# Reshaping a nanobody interface with ENPP4

The target is human ENPP4, an enzyme of the ectonucleotide pyrophosphatase/phosphodiesterase family. Its modelled binding site includes aromatic residues, several acidic side chains and exposed strands.

Target sequence: LPPKLLLVSFDGFRADYLKNYEFPHLQNFIKEGVLVEHVKNVFITKTFPNHYSIVTGLYEESHGIVANSMYDAVTKKHFSDSNDKDPFWWNEAVPIWVTNQLQENRSSAAAMWPGTDVPIHDTISSYFMNYNSSVSFEERLNNITMWLNNSNPPVTFATLYWEEPDASGHKYGPEDKENMSRVLKKIDDLIGDLVQRLKMLGLWENLNVIITSDHGMTQCSQDRLINLDSCIDHSYYTLIDLSPVAAILPKINRTEVYNKLKNCSPHMNVYLKEDIPNRFYYQHNDRIQPIILVADEGWTIVLNESSQKLGDHGYDNSLPSMHPFLAAHGPAFHKGYKHSTINIVDIYPMMCHILGLKPHPNNGTFGHTKCLLVDQWCI

Starting nanobody: EVQLVESGGGVVQPGRSLRLSCAASGFTFSRYAMHWVRQAPGKGLEWIGNIYHSGSTYYNPSLKSLVTISRDDSTNTLYLQMNSLRAEDTAIYYCAKDYWGEARTSFFDYWGKGTLVTVSS

Folding the sequences together gives this model.
């Protein structure tokens, strides 16, 4: 039988939520599988970039989804959550579901994972859902399990995406223990439902399951605002993205715009594109704007207005608050093993190994994850 | 406080045109993408299209030839021009404000109360 893999993301699941809240169902999942306590994600620590990094093994500069908001000056195209369907944006890389589906006698299925409702390199999963946030987790799970059980050629790779705890993290902030406890309990119940459903359908014993996330969440405050309009007249630039990493396309000389911004706030770093720290791997793509502004953790860049968010993400990827976790269970994985840290780009070559796929060139290191796998020497 | 107030709805005959307005206040209107969404009786929400602060527009493919979205940043007003109206265009029409850099949110953060358009012969 071909190996099968289900990749699940709970958006905005901060790694230390595991230590700070109770997760009986997720802890049972981990007990019989593996845990990676911290996954170092890519900068910018935002949803679209990190989900595409998981499935391509590439840094953002290489896969081309460099932020949740992008603009291409040549074609005059915009990218955003409401306008994410143009293959133009996604075609700079090949995600694993495309590689998988092009194999003889294999198909892929998707329930809401970013990019899976877009034909990429003229290929879209045989089974997918158009993105719709009102579709319940149960319906997403029902579709995925139906496709895993009843498809010809068989579905060997499936993805499932859920918007929480990210949405609640933005609304309440990660420090709101009462509301976040309630939210995280609901998520643990969903994980319990997922495992129970897989067991009831006879899928559990032979399916590899990865539960992970794209980023964490940090606390914001009305006391920590950076008013961009106080520093620079908006006529001097086109704003492409705002907070916590602003993307600035100058309308006048770039050096003049930089000079107006560089002393705007002690809580914000201002980078010319060529001066972006090398450790971000965030420079070599035309979609990265000539100037970026990077707010300190917990600070919000605003346009002369208040912010409604009590939590946010997108900050420096060295911050533990930006890191998600990874847990996995299935025949490819050890039982009861904990690992401290991997890079988010390492997930792709591991998945390719599990599925018997030849990975495209990527930034991941298979050696970082081989200790999770039963068929590998861990030395 | 963010406020969005739609106007211009009413009863209109099939084949006619109608222009809806959305007056915005409480935020820097010129810096945000704005959306139109509708809800027909007994149906879910249907995204009509948007307009970015740059002036670029994107439309639901099923409505692309029938609608035009524009904005006037000097008056903080968003417009929806609808042409060749049909009975199935009967709906409550909402304007909505986008957030910068959001992904996979459940909804736009601010909506108007809507304006009813009834297309009847």
């Amino acid at each position: 039988l071909p190996p099968k893999l289900l990749l699940v993301s709970f958006d905005g699941f901060r790694a230390d939520y595991l230590k700070n809240y109770e997760f009986p169902h997720l802890q049972n999942f981990i007990k019989e599988g593996v845990l990676v306590e911290h996954v170092k994600n890519v900068f910018i620590t935002k949803t679209f970039p990190n989900h595409y990094s998981i499935v391509t093994g590439l840094y953002e500069e290489s896969h081309g989804i460099v932020a949740n908001s992008m603009y291409d000056a040549v074609t005059k195209k915009h990218f955003s959550d409401s306008n994410d369907k143009d293959p133009f944006w996604w075609n700079e890389a090949v995600p694993i579901w495309v590689t998988n589906q092009l194999q003889e006698n294999r198909s892929s299925a998707a329930a809401m994972w970013p990019g899976t409702d877009v034909p990429i390199h003229d290929t879209i999963s045989s089974y997918f859902m158009n993105y719709n946030s009102s579709v319940s987790f149960e319906e997403r799970l029902n579709n995925i399990t139906m496709w895993l059980n009843n498809s010809n050629p068989p579905v060997t790779f499936a993805t499932l995406y859920w918007e929480e705890p990210d949405a609640s993290g933005h609304k309440y902030g990660p420090e709101d223990k009462e509301n976040m406890s309630r939210v995280l309990k609901k998520i643990d119940d969903l994980i319990g439902d997922l495992v129970q459903r897989l067991k009831m359908l006879g899928l559990w014993e032979n399916l590899n399951v990865i539960i992970t996330s794209d980023h964490g969440m940090t606390q914001c405050s009305q006391d920590r605002l950076i008013n961009l309009d106080s520093c620079i007249d908006h006529s001097y630039y086109t704003l492409i993205d705002l907070s916590p990493v602003a993307a600035i396309l100058p309308k006048i000389n770039r050096t003049e715009v930089y000079n107006k911004l560089k002393n705007c706030s002690p809580h914000m770093n201002v980078y010319l594109k060529e001066d972006i720290p090398n450790r971000f791997y965030y420079q070599h793509n035309d979609r990265i704007q000539p100037i970026i502004l990077v707010a300190d953790e917990g600070w919000t860049i605003v346009l002369n207005e208040s912010s409604q968010k009590l939590g946010d993400h997108g900050y420096d990827n060295s911050l533990p608050s930006m890191h998600p976790f990874l847990a996995a269970h299935g025949p490819a994985f050890h039982k009861g093993y904990k690992h401290s840290t991997i890079n988010i780009v390492d997930i792709y070559p591991m998945m390719c190994h599990i599925l018997g796929l030849k990975p495209h060139p990527n930034n991941g290191t298979f050696g970082h994850t081989k200790c999770l796998l039963v068929d590998q020497w861990c030395i | 406080e963010v406020q969005l107030v739609e106007s211009g709805g009413g009863v209109v005959q099939p084949g006619r045109s109608l222009r809806l307005s959305c007056a915005a206040s409480g935020f820097t209107f010129s810096r945000y993408a704005m959306h139109w969404v509708r809800q027909a009786p007994g149906k879910g929400l249907e995204w009509i299209g948007n307009i970015y602060h740059s002036g670029s527009t994107y439309y639901n493919p099923s409505l692309k030839s029938l609608v035009t979205i524009s904005r006037d940043d000097s008056t903080n007003t968003l417009y929806l021009q609808m042409n060749s109206l049909r009975a199935e265009d009967t709906a409550i029409y909402y304007c909505a404000k986008d957030y910068w850099g959001e992904a996979r949110t459940s909804f736009f953060d601010y909506w108007g109360k809507g304006t009813l358009v009834t297309v009847s012969s």

Numbering is sequential along each chain and follows no antibody scheme. All structures and changes in binding described here are predictions, not measurements. Each mutant is built on and compared with the template, the best design so far. Swaps are always in the binder.

## Ser30 to Asn, Lys97 to Arg

Neither Ser30 in CDR1 nor Lys97 in CDR3 has a steady partner on the target. Swapping both leaves predicted affinity about the same. Arg97 forms a salt bridge to target Glu305, while Asn30 stays free. Binder Asn50 loses its hydrogen bond to target Ser82, perhaps offsetting the gain.

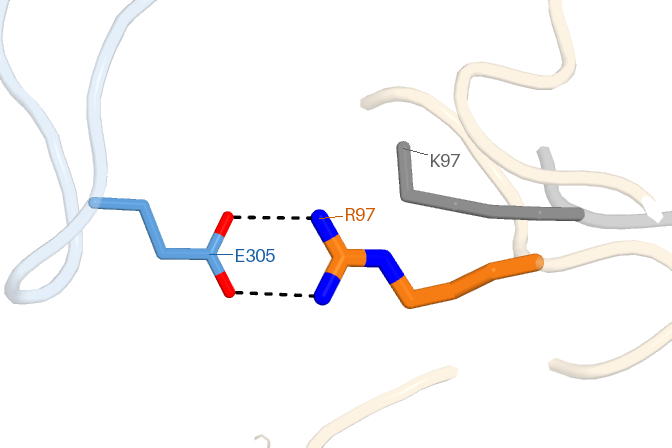
Lys97 to Arg beside target Glu305, with the old side chain gray, the new one orange and the target blue. Each close-up shows one of several predicted models, with close polar atoms joined by dashes; the text goes by what most predictions agree on, which may be fewer bonds.

## Ala33 to Asp, Lys97 to Arg

The same arginine swap now comes with one at Ala33, a CDR1 residue without lasting target contact. The calculation has no clear preference, so the template stays. The bridge to target Glu305 reappears, but Asp33 finds no partner.

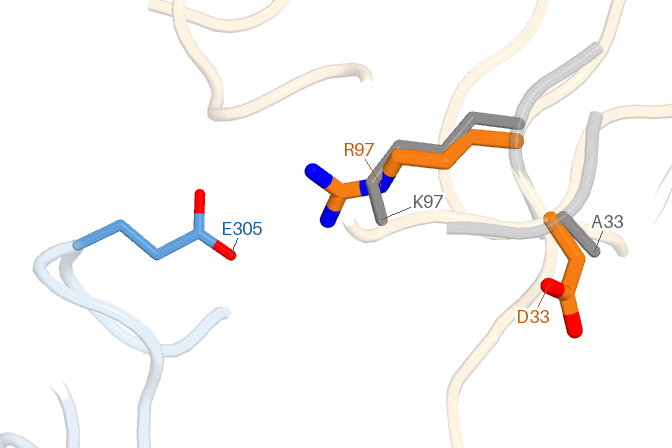
Lys97 to Arg and Ala33 to Asp, with target Glu305.

## Ser54 to Thr, Gly55 to Asp, Lys97 to Arg

In CDR2, Ser54 hydrogen-bonds to target His78, while Gly55, like Lys97, is unengaged. This mutant is predicted to stabilize the complex greatly and becomes the template.

Thr54 keeps the hydrogen bond and, with its extra methyl group, also rests against His78. Asp55 makes no steady contact, and Arg97 again pairs with target Glu305. Since the earlier Arg97 mutants show no gain, the CDR2 swaps probably matter, though their shares cannot be separated.

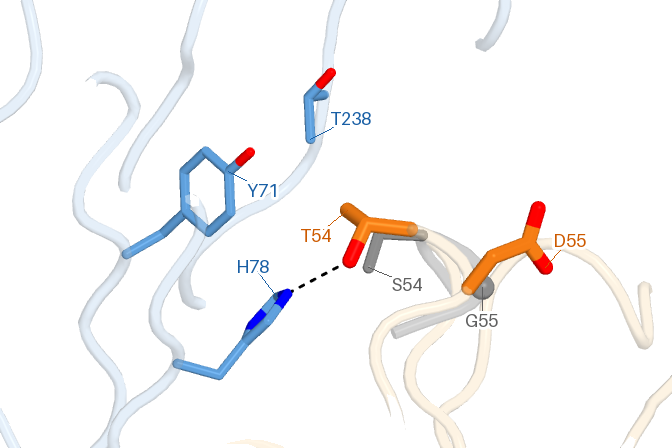
Ser54 to Thr and Gly55 to Asp, with target Tyr71, His78 and Thr238.

## Thr54 to Ser, Asp55 to Gly, Ser106 to Glu

Thr54 lies against target His78, whereas Asp55 and CDR3's Ser106 lack regular partners. The combination is disfavored by the calculation and dropped. Ser54 retains only the hydrogen bond, and Glu106 grazes target His170 and Lys309. Undoing the CDR2 swaps may be the cost, but so may adding negative charge at an acidic site.

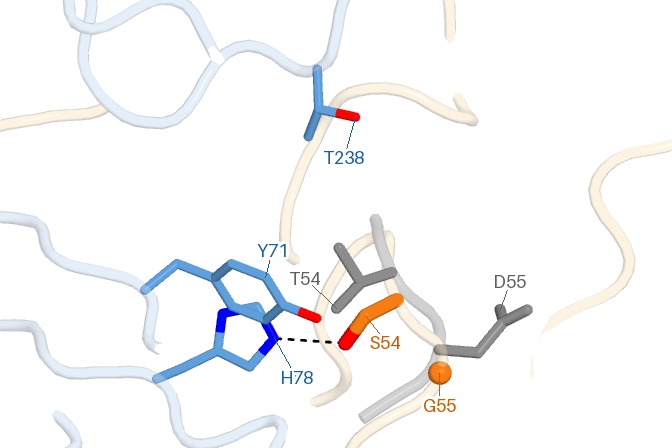
Thr54 to Ser and Asp55 to Gly, with target Tyr71, His78 and Thr238.

## Ser30 to His, Asp98 to His

Ser30 is free, and Asp98 in CDR3 just brushes target Ser82. The histidines are expected to enhance affinity slightly, and both are kept. His30 leans on target His234, while His98 lightly meets target Ser80 and Ser82. Either the added packing or the removal of an acid could help.

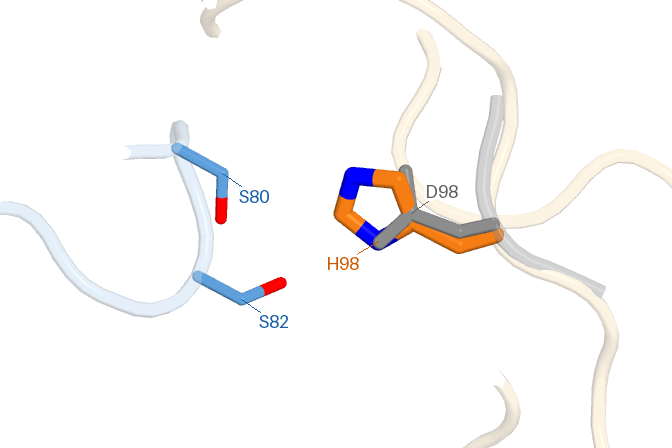
Asp98 to His, with target Ser80 and Ser82.

## Asn50 to Gln, His53 to Asn, Glu102 to Leu

In CDR2, Asn50 hydrogen-bonds to target Asn83, and His53 to the backbone of target Leu239. Glu102 in CDR3 forms a salt bridge with target Lys309 and a hydrogen bond with His170, although near the target's Asp166 and Asp312.

By the model, this mutant is far less likely to bind, and it is discarded. Leucine cannot reproduce glutamate's polar interactions, Asn53 loses the backbone bond, and Gln50 bonds to target Ser82 instead. The lost salt bridge is a plausible cause, but no swap is isolated.

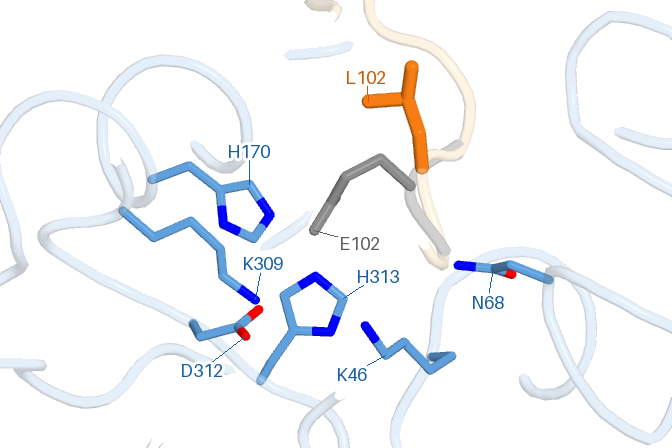
Glu102 to Leu, with target residues including His170, Lys309 and Asp312.

## Thr54 to Asp, Ser106 to Lys

Thr54 contacts target Tyr71 and His78, while Ser106 has no steady partner. The calculation slightly favors these swaps, which enter the template. Asp54 keeps the His78 hydrogen bond with less packing, so threonine's methyl seems dispensable. Lys106 skims target Asp81 and Ser133, where positive charge may suit the acidic surroundings.

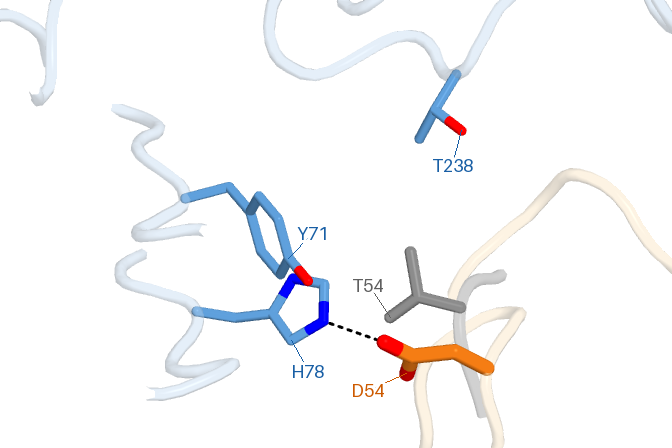
Thr54 to Asp, with target Tyr71, His78 and Thr238.

## His30 to Asp, Asp54 to Thr, Lys106 to Ser

His30 now only grazes target His234, Asp54 bonds to target His78, and Lys106 is marginally engaged. Expected affinity hardly moves, and the template stands. Asp30 hydrogen-bonds to His234, Thr54 regains its packing, and Ser106 is free. The new bond might compensate for reversing the previous small gain.

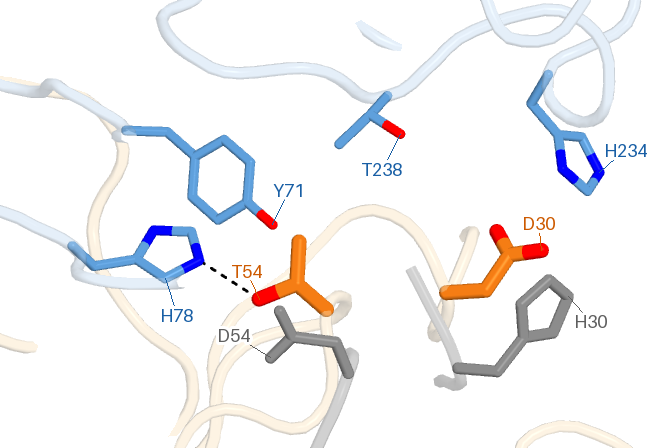
Asp54 to Thr and His30 to Asp, with target Tyr71, His78, His234 and Thr238.

## His30 to Ser

Here His30, in glancing contact with target His234, is swapped alone. The model rates the complex about equally stable, so the swap is not adopted. Ser30 has no lasting contact, suggesting that the histidine contributes little.

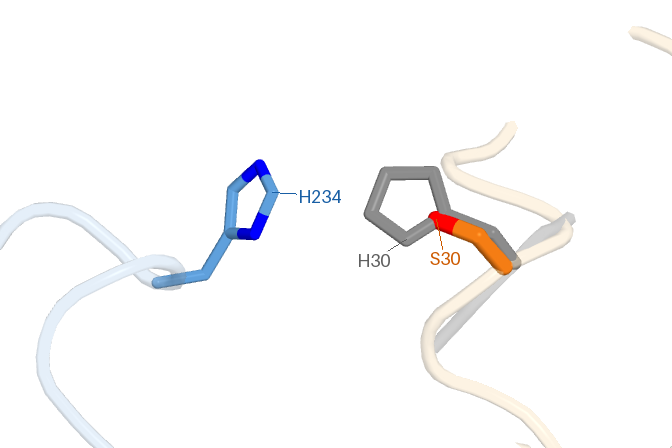
His30 to Ser, with target His234.

## Phe107 to Ala

Phe107 in CDR3 only just reaches target Gln308. Removing its ring is neutral in the calculation, and the template is retained. Ala107 brushes target Asp81. The large aromatic side chain apparently does little here.

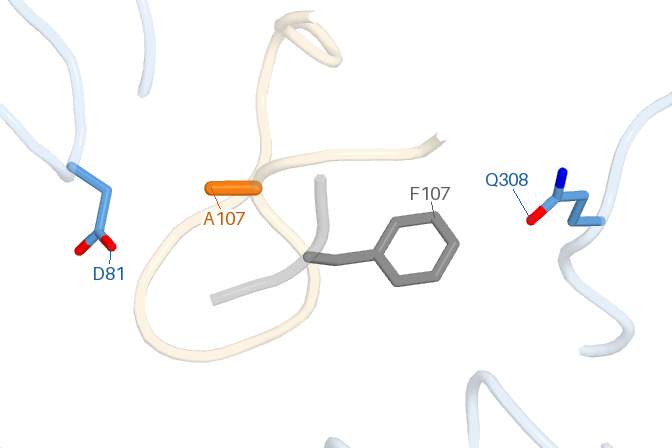
Phe107 to Ala, with target Asp81 and Gln308.

## Arg31 to Gln

Arg31 in CDR1 bridges to target Asp229, hydrogen-bonds to Tyr237 and lies against His234 and Leu303. Predicted binding is essentially unchanged with glutamine, and arginine stays. Gln31 hydrogen-bonds to the target backbone at His234, Tyr237 and Leu239, which may make up for the lost charge pair.

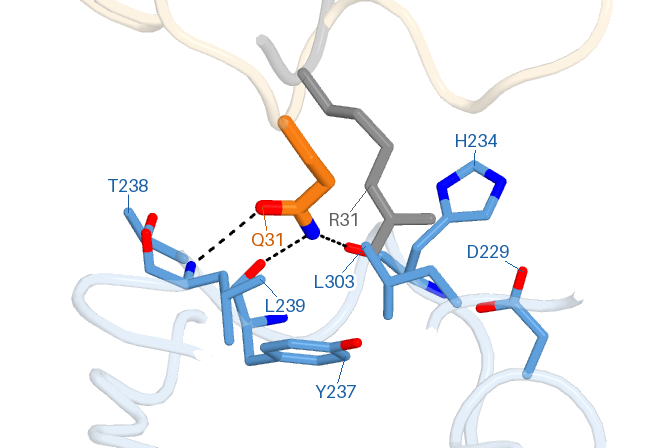
Arg31 to Gln, with target residues including Asp229, His234, Tyr237 and Leu239.

## His30 to Ser, Phe107 to Ser

These residues make only faint contact, with target His234 and Gln308 respectively. The double swap is predicted to stabilize the complex slightly and is carried forward. Ser30 is free, Ser107 hydrogen-bonds to target Asp81, and neighboring Lys106 gains a bond to Gln308. Because Ser30 alone and Ala107 are both neutral, the hydroxyl at 107 is the likely contributor.

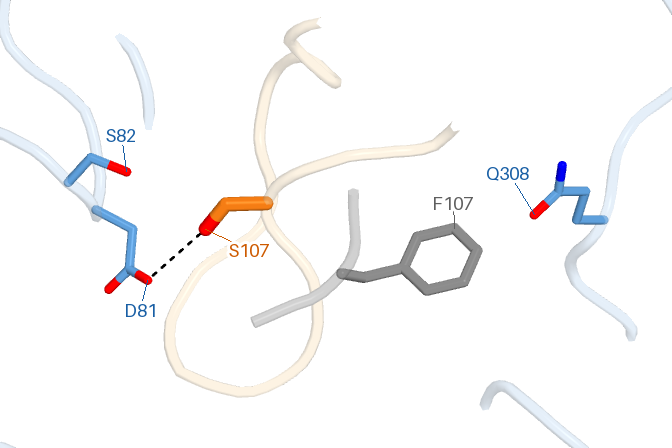
Phe107 to Ser, with target Asp81, Ser82 and Gln308.

## Trp100 to Ser, Arg104 to Met

In CDR3, Trp100 covers target Leu239, Leu242 and Leu303. Arg104 lies against target Phe48, Tyr131 and Tyr161 and forms salt bridges to Asp81 and Asp84. Replacing both is expected to reduce affinity, so the template stays.

Met104 preserves the aromatic contacts but cannot pair with the acids. Ser100 touches target Asp241 instead of the leucines. Either loss, or both, could explain the result.

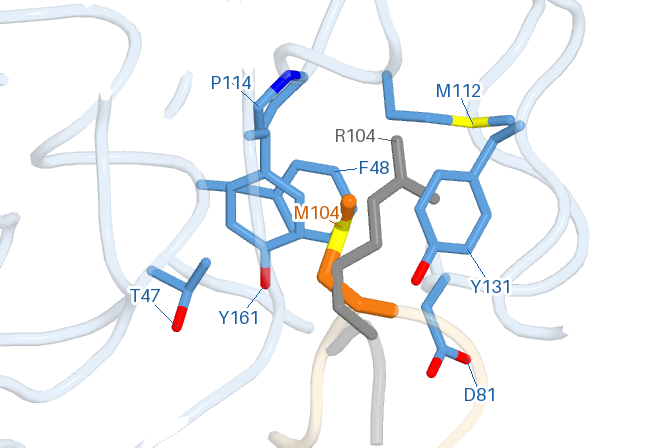
Arg104 to Met, with target residues including Phe48, Asp81, Tyr131 and Tyr161.

## Tyr99 to Ile, Lys106 to Ser

Tyr99 in CDR3 rests on target Lys309, and Lys106 hydrogen-bonds to target Gln308. By the model, the mutant is about as likely to bind as the template, and it is not kept. Neither new residue holds a target contact, so these interactions appear dispensable.

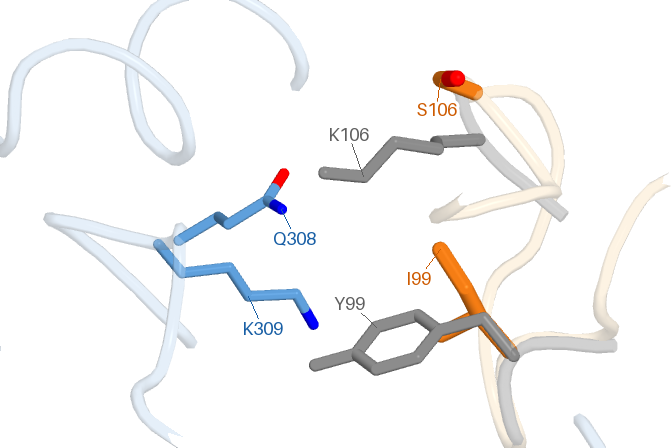
Tyr99 to Ile and Lys106 to Ser, with target Gln308 and Lys309.

## The resulting design

The best design overall carries Ser54 to Asp, Gly55 to Asp, Lys97 to Arg, Asp98 to His, Ser106 to Lys and Phe107 to Ser. The calculation strongly favors it over the start and models its interface with confidence.

Final sequence: EVQLVESGGGVVQPGRSLRLSCAASGFTFSRYAMHWVRQAPGKGLEWIGNIYHDDSTYYNPSLKSLVTISRDDSTNTLYLQMNSLRAEDTAIYYCARHYWGEARTKSFDYWGKGTLVTVSS

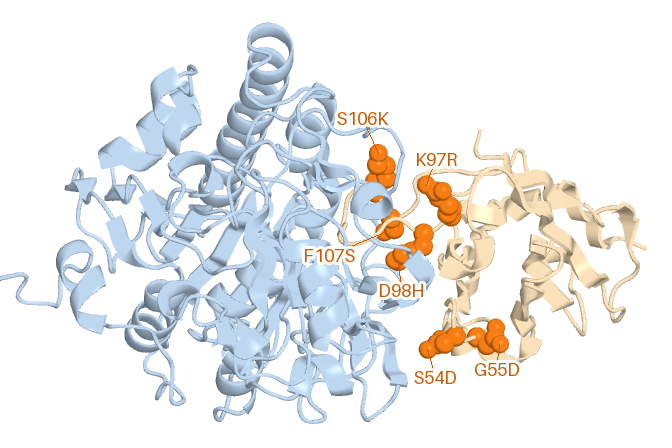
The final complex, with the target pale blue, the binder pale orange and side chains that differ from the start as orange spheres.

## What ENPP4 wants from a binder

The predictions favor a CDR3 that combines hydrophobic packing with matched charges: a large aromatic at 100 over the target's leucines, an acid at 102 facing target Lys309, and arginine at 104 reaching both aromatic and acidic target residues. At 107, they slightly prefer a small hydrogen-bond donor for target Asp81.

In CDR2, they favor threonine or aspartate at 54 bonding to target His78, in the company of binder Asp55 and Arg97. Binder Tyr52 and Tyr58 also engage that histidine, though neither is varied. Binder positions 30, 31 and 99 tolerate the swaps tried.

Avoid stripping charge and bulk from binder positions 100, 102 and 104, or returning 54 and 55 to serine and glycine with an acid at 106. These cautions come from combined swaps, so each residue's share of the predicted loss remains uncertain.